Designing a nanobody against a Cu-Zn superoxide dismutase

The surface this nanobody covers on Cu-Zn superoxide dismutase from Bacteroidota has two parts: strands with exposed backbone and nonpolar side chains, and loops bearing lysines, serines and a tyrosine. All structures and binding effects described here come from computation, not experiment.

Target sequence: MAMAQHAEARFAGTTADTTVDGSAIFDVTNGKVTMKLDITVPKRAGKTVAVHFHQHGDCGNKGEMAHGHWNPTNKDHGKWGSSSFHSGDIGNIALDKDGKGTFSVETDLWTLGGDTTTNILGKSIIVHSGVDDYKTQPTGNSGSRIGCAVINKQ

Starting nanobody: QVQLQESGGGSVQAGGSLRLSCVASGSFSRVFEWDWYRQAPGKQRELVAGILDGGITFYGDFVKGRFTISRDNAKNTVYLQMDSLKPEDTAVYYCAALVRGRDGTQRWYWGHGTQVTVSS

Co-folded model of the target and the binder:
């Protein structure tokens, strides 16, 4: 059982004309995983973008190779922290006037290694062009995939 | 530190109205999104409504136009106007907010809930 203490996902845009930069950094403390997400999306400055974990760590074909949301508990998409949401349903992240957004969450839903129902290594993180409505299945009507990163152990 | 506090719950007869409020206090620079959720005994928590910084709103399917979410950014407060209440609306109502702290990092916070009881 190979358990990591740190992981990182580095973002790139899904097309040549879309810039999405930054990273998600994961650390384990007291049996929980903390994600610190730091993204820059200049074309969405002053707006909100949705962020979700996806099943496959493959950013190819404009992010389509990531397939659907990572859904290890077989629940509907929803708002993080409600009674029904995917384990990677990060949701809406606001961007400042320079297109920068910083977000943090700590959870016991994730591990860095181990059981497939919690292991986030090898999953992808998708930044969407629009907002998550927290109810439309399966993605919250979040729009196109504009940024992608793969979660790798460090 | 950010705290959310709901108020405005209470008891009302079917067909009546209530207005819920939730205020954010503590150390933060901005609230980007407000949501209301509810949880009835023996039921799962469910989305009631949400409102984004730019004013875009969304509602759970069961609302069917009976509730209206609004916000007052100057007061760091979200409201839920609940009209045409039914016994099925009996639940604890929770607010949640996406809040940027003084360190620049956004986090989700949840309130403690306020009880709404609708009698037939």
């Amino acid at each position: 059982m190979a358990m990591a203490q740190h992981a990182e996902a580095r973002f790139a845009g899904t097309t040549a004309d879309t810039t999405v930069d930054g990273s998600a950094i994961f650390d384990v403390t007291n049996g929980k995983v903390t994600m610190k997400l730091d993204i820059t999306v200049p074309k969405r400055a002053g707006k909100t973008v949705a962020v979700h974990f996806h099943q496959h760590g493959d950013c190819g074909n404009k992010g389509e190779m990531a397939h659907g949301h990572w859904n290890p508990t077989n629940k509907d998409h929803g708002k993080w922290g409600s009674s029904s949401f995917h384990s990677g349903d990060i949701g809406n992240i606001a961007l400042d006037k320079d297109g920068k957004g910083t977000f943090s969450v700590e959870t016991d839903l994730w591990t860095l290694g181990g059981d497939t129902t919690t292991n986030i290594l090898g999953k992808s993180i998708i930044v969407h062009s629009g907002v998550d409505d927290y109810k439309t299945q399966p993605t919250g009507n979040s729009g196109s995939r504009i940024g992608c990163a793969v979660i790798n152990k460090q | 530190q950010v705290q959310l506090q709901e108020s405005g719950g209470g008891s009302v007869q079917a067909g009546g109205s209530l207005r819920l409020s939730c205020v954010a206090s503590g150390s933060f620079s901005r609230v980007f999104e407000w949501d209301w959720y509810r949880q009835a005994p023996g039921k799962q928590r469910e989305l009631v409504a949400g409102i984004l910084d730019g004013g875009i709103t969304f509602y759970g399917d069961f609302v069917k136009g009976r509730f209206t979410i609004s916000r007052d950014n100057a007061k760091n407060t979200v409201y839920l106007q609940m009209d045409s209440l039914k016994p099925e609306d009996t639940a604890v109502y929770y607010c949640a907010a996406l809040v940027r702290g003084r360190d620049g990092t956004q986090r989700w916070y949840w309130g403690h809930g306020t009880q709404v009881t609708v009698s037939s």

Each step makes one or more replacements in the template, the best design so far. Target residues are always marked as such; all others belong to the nanobody.

Problem: After D35N/L52I, does predicted binding go down?

Solution: No, it goes up. In CDR1, Asp35 forms a salt bridge with target Lys79, which Asn35 only grazes. In CDR2, Ile52 rests against target Val131, which Leu52 hardly reaches. Better packing may outweigh the lost charge pair, but neither replacement can be credited alone. Both enter the template.

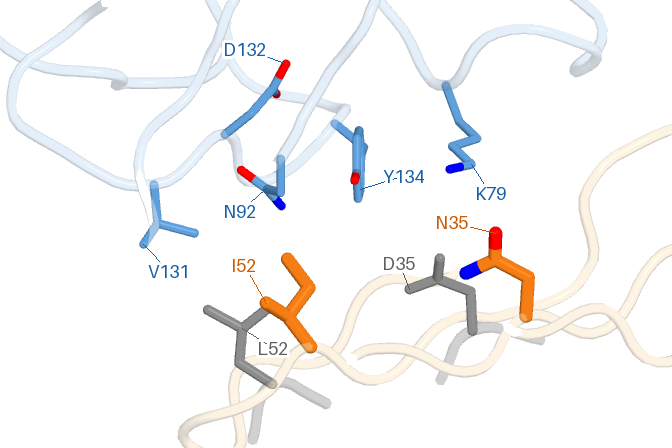
D35N/L52I near target Lys79 and Val131, with old side chains gray, new ones orange and target residues blue. These views use one predicted model apiece and draw its polar contacts as dashes; the discussion ignores those that don't recur across predictions.

Problem: A quick check on T105E: predicted gain, loss or wash?

Solution: A large loss. Thr105 in CDR3 lies against target Lys36, Thr102, Phe103 and Ser104, whereas the glutamate variant cannot be placed reliably. A longer, charged side chain probably fits this strand surface poorly.

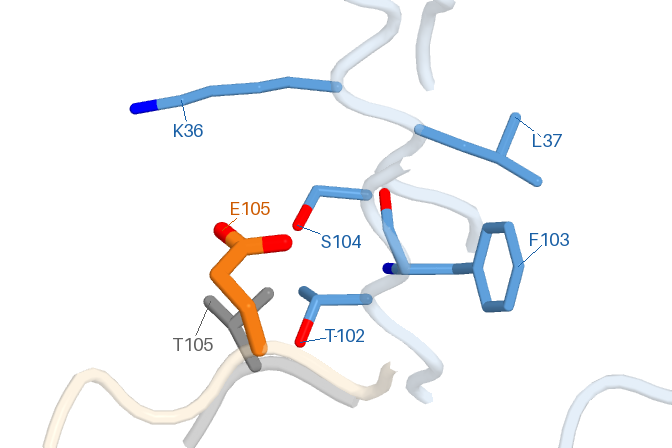
T105E with target Lys36, Thr102, Phe103 and Ser104.

Problem: Does Y59G raise, lower or preserve modelled binding?

Solution: It raises it, and joins the template. Tyr59 in CDR2 only brushes target Lys135, and glycine makes no lasting contact. Framework Asp61 also loses its salt bridge to that lysine, so the contacts do not explain the gain.

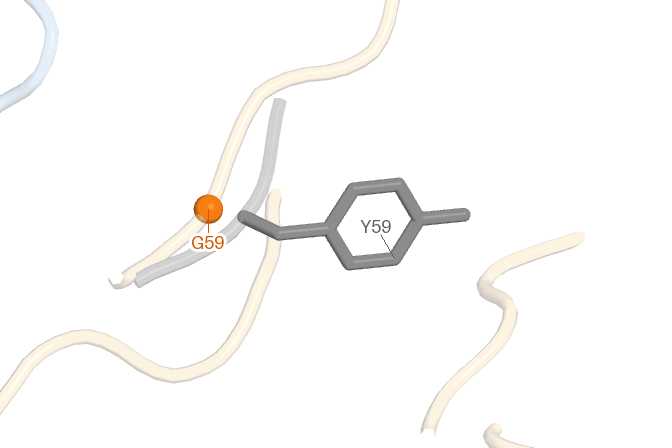
Y59G, with the old binder laid onto the new pose.

Problem: Is Q106Y expected to be favourable for binding?

Solution: No, it is strongly unfavourable. Gln106 in CDR3 hydrogen-bonds to the backbone of target Ala94 and Thr102, packs against target Ala94 and Phe103, and pairs its own backbone with target Thr102 and Ser104. Tyrosine yields no dependable binding arrangement, suggesting that a bulky ring cannot stand in for the slender amide.

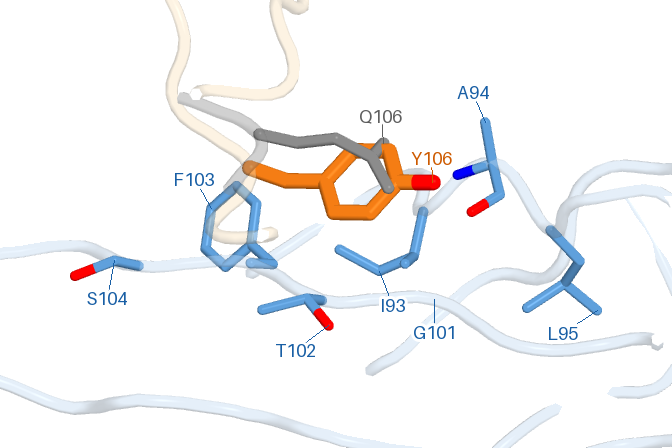
Q106Y laid onto the earlier pose, with target Ala94, Thr102 and Phe103.

Problem: Relative to the template, is F58H/Q106P predicted to bind more tightly or more loosely?

Solution: Far more loosely. Phe58 in CDR2 normally leans on target Asp133 and Tyr134, but this variant forms no convincing complex. Proline lacks both glutamine's side-chain amide and its backbone NH, making it a plausible cause, though histidine may contribute.

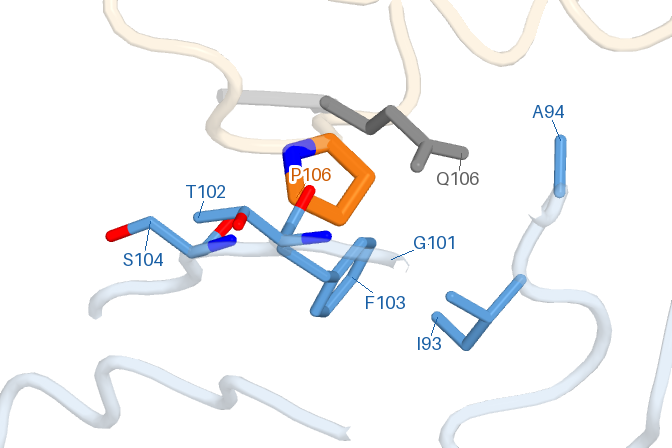
Q106P laid onto the earlier pose, with target Ala94, Thr102 and Ser104.

Problem: After F58G, does computed binding fall?

Solution: Yes, it falls. Ring packing against target Asp133 and Tyr134 gives way to a backbone hydrogen bond with that aspartate. Leu47 and Thr57 now meet target Tyr134, and Tyr37 hydrogen-bonds to target Lys79, but these contacts apparently cannot make up for the ring.

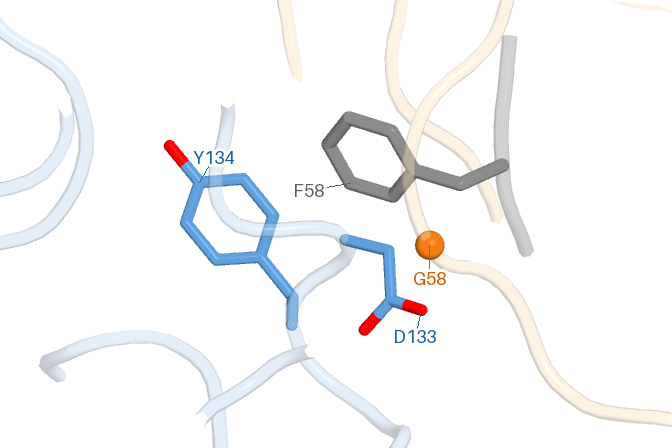
F58G beside target Asp133 and Tyr134, with the old binder laid onto the new pose.

Problem: Is F32S a gain, a loss or a wash for predicted affinity?

Solution: A loss. Phe32 in CDR1 covers target Ala94, which serine scarcely reaches, and Asn35 loses a hydrogen bond it makes to target Lys79 in the current template. Asp61 regains its salt bridge with target Lys135, but the lost contacts seem to matter more.

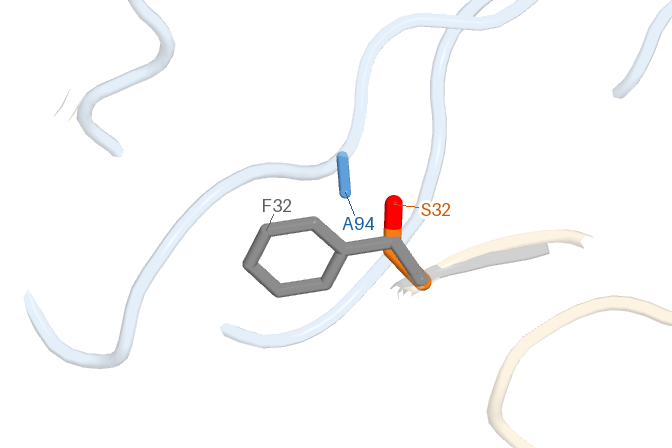
F32S beside target Ala94.

Problem: Is E33Y predicted to raise, lower or preserve binding?

Solution: It lowers it sharply. Glu33 in CDR1 both hydrogen-bonds and packs with target Asn92 and Tyr134, linking strand to loop. With tyrosine, the nanobody's placement becomes uncertain, perhaps because the ring cannot reproduce the carboxylate's bonds.

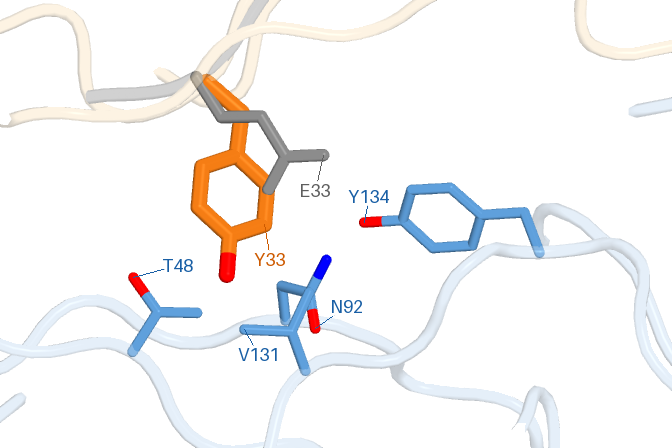
E33Y laid onto the earlier pose, with target Asn92 and Tyr134.

Problem: Is N35Y a favourable change for modelled binding?

Solution: Yes, and the template takes it. Asn35 hydrogen-bonds to target Lys79 and touches target Tyr134; Tyr35 instead packs against the lysine, whose long hydrocarbon stem may suit a ring. Tyr37 and Trp108 leave that lysine for target Gly81 and Trp80, respectively, and Ile52 reaches target Tyr134.

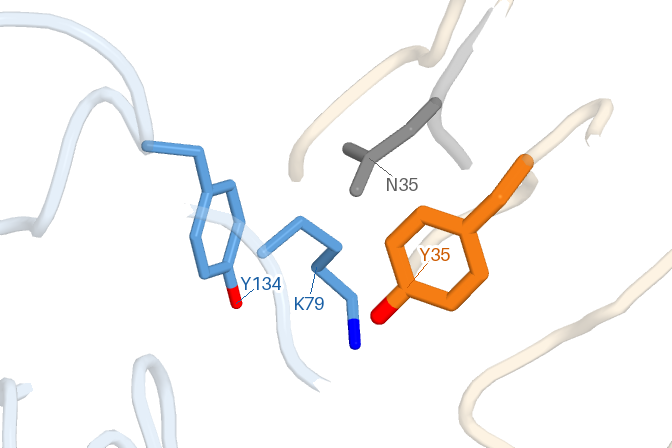
N35Y with target Lys79 and Tyr134.

Problem: Compared with the template, is L98I/R100V a tighter or looser predicted binder?

Solution: Looser. In CDR3, Leu98 sits against target Phe103, which isoleucine only skims, and Arg100's faint contact with target Asp96 disappears with valine. Phe32 gains packing, but contacts with target Ser82, Ser83 and Ser104 are lost elsewhere. Isoleucine's earlier branching may spoil the fit, although the two replacements are not tested separately.

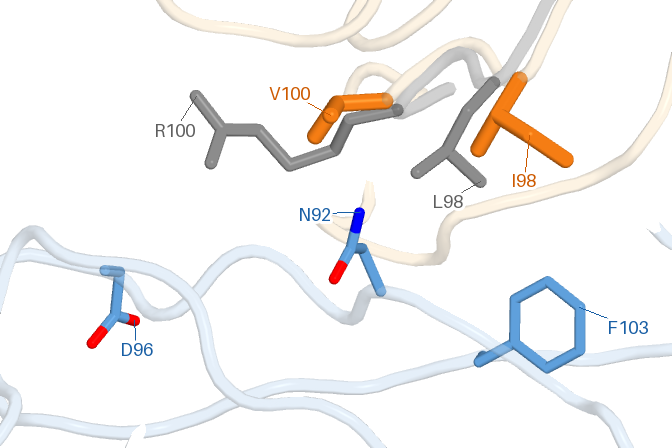
L98I/R100V with target Asn92, Asp96 and Phe103.

Problem: What is the computed effect of T105V: gain, loss or wash?

Solution: A wash, so threonine stays. Both side chains lie against target Thr102, Phe103 and Ser104. Given the glutamate result, a compact, uncharged shape seems to matter here more than the hydroxyl.

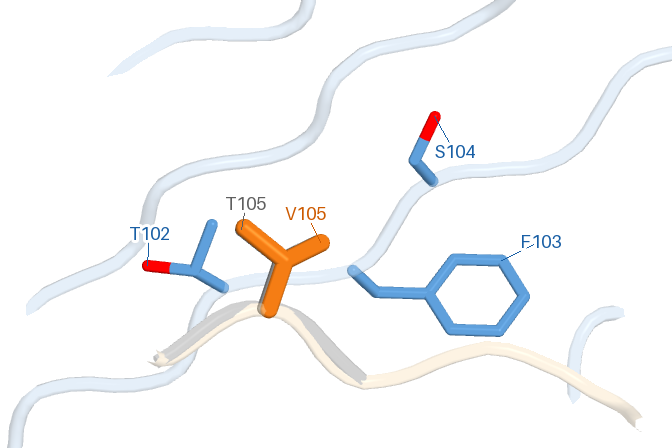
T105V with target Thr102, Phe103 and Ser104.

Problem: Does Y35D raise, lower or preserve expected affinity?

Solution: It roughly preserves it, and the template keeps tyrosine. Aspartate trades packing against target Lys79 for a salt bridge. Phe58 and Trp108 also reach that lysine, while Tyr37 and Arg45 lose contacts along target Gly81 to Ser83. The two arrangements appear comparable, which cautions against crediting the first step's gain to removing aspartate.

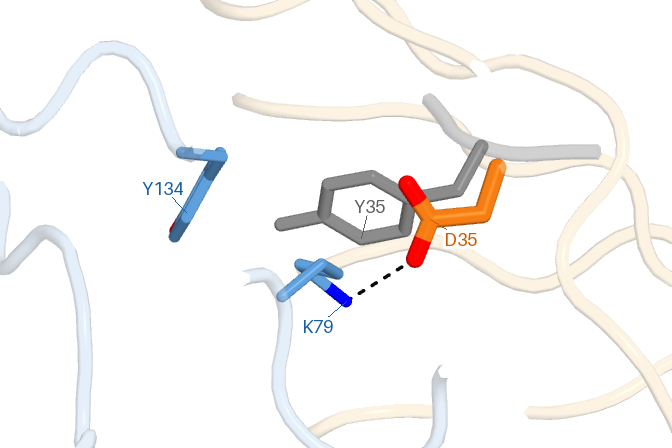
Y35D with target Lys79 and Tyr134.

Problem: Is Y35W/F58M predicted to favour binding?

Solution: No, it is unfavourable. Trp35 keeps tyrosine's contact with target Lys79 and adds target Tyr134, while Met58 keeps phenylalanine's contact with target Tyr134 and adds target Asp133. These contacts do not account for the decline, and either replacement could be responsible.

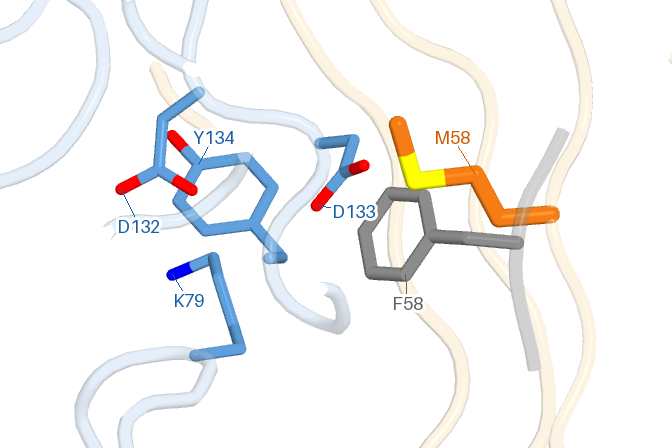
F58M with target Lys79, Asp133 and Tyr134.

Problem: Against the template, is E33H/R107T modelled as tighter or looser?

Solution: Looser. His33 still touches target Asn92, but exchanges glutamate's hydrogen bonds to target Asn92 and Tyr134 for bonding to target Thr48. In CDR3, Arg107 rests on target Ser104, whereas Thr107 hydrogen-bonds to its backbone. Losing glutamate's bonds is a likely cause, consistent with E33Y, but it is not isolated here.

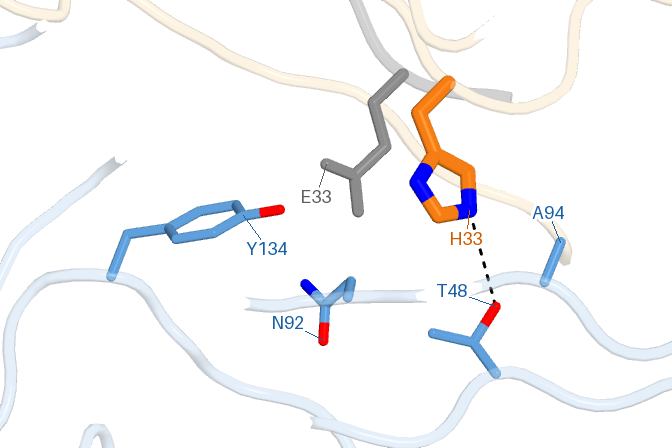
E33H with target Thr48, Asn92 and Tyr134.

Problem: After F32R/L98T, does predicted binding drop?

Solution: Yes, steeply. Phe32 and Leu98 cover target Ala94 and Phe103, but the variant docks differently, with Arg32 against the like-charged target Arg10 and Thr98 on target Ala12. Making both positions polar may remove the packing that holds the nanobody on the original strands.

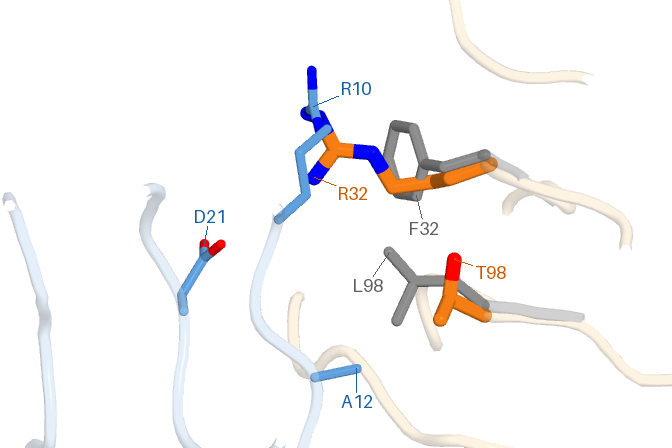
F32R/L98T near target Arg10, Ala12 and Asp21, with the old binder laid onto the new pose.

The best design overall carries D35Y/L52I/Y59G. It is predicted to bind far better than the starting nanobody, with a confidently modelled interface.

Final sequence: QVQLQESGGGSVQAGGSLRLSCVASGSFSRVFEWYWYRQAPGKQRELVAGIIDGGITFGGDFVKGRFTISRDNAKNTVYLQMDSLKPEDTAVYYCAALVRGRDGTQRWYWGHGTQVTVSS

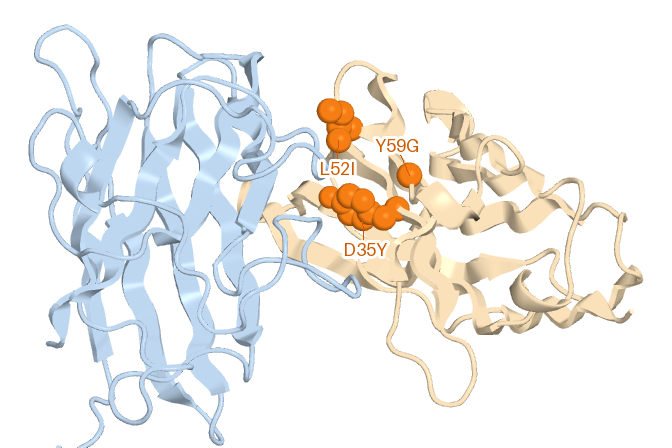
The final complex, with the target pale blue, the binder pale orange and side chains that differ from the start as orange spheres.

On the target's strands, the predictions favour Gln106 for bonding to exposed backbone, compact threonine or valine at 105, and nonpolar cover from Phe32 and probably Leu98. Toward the loops, they favour Glu33 bridging target Asn92 and Tyr134, Phe58 against that tyrosine, and either tyrosine or aspartate at 35 facing target Lys79. Ile52 accompanies a predicted gain, and glycine is preferred to tyrosine at 59 for no evident reason. They argue against glutamate at 105, tyrosine at 33 or 106, and shrinking the rings at 32 or 58, even when new contacts appear elsewhere.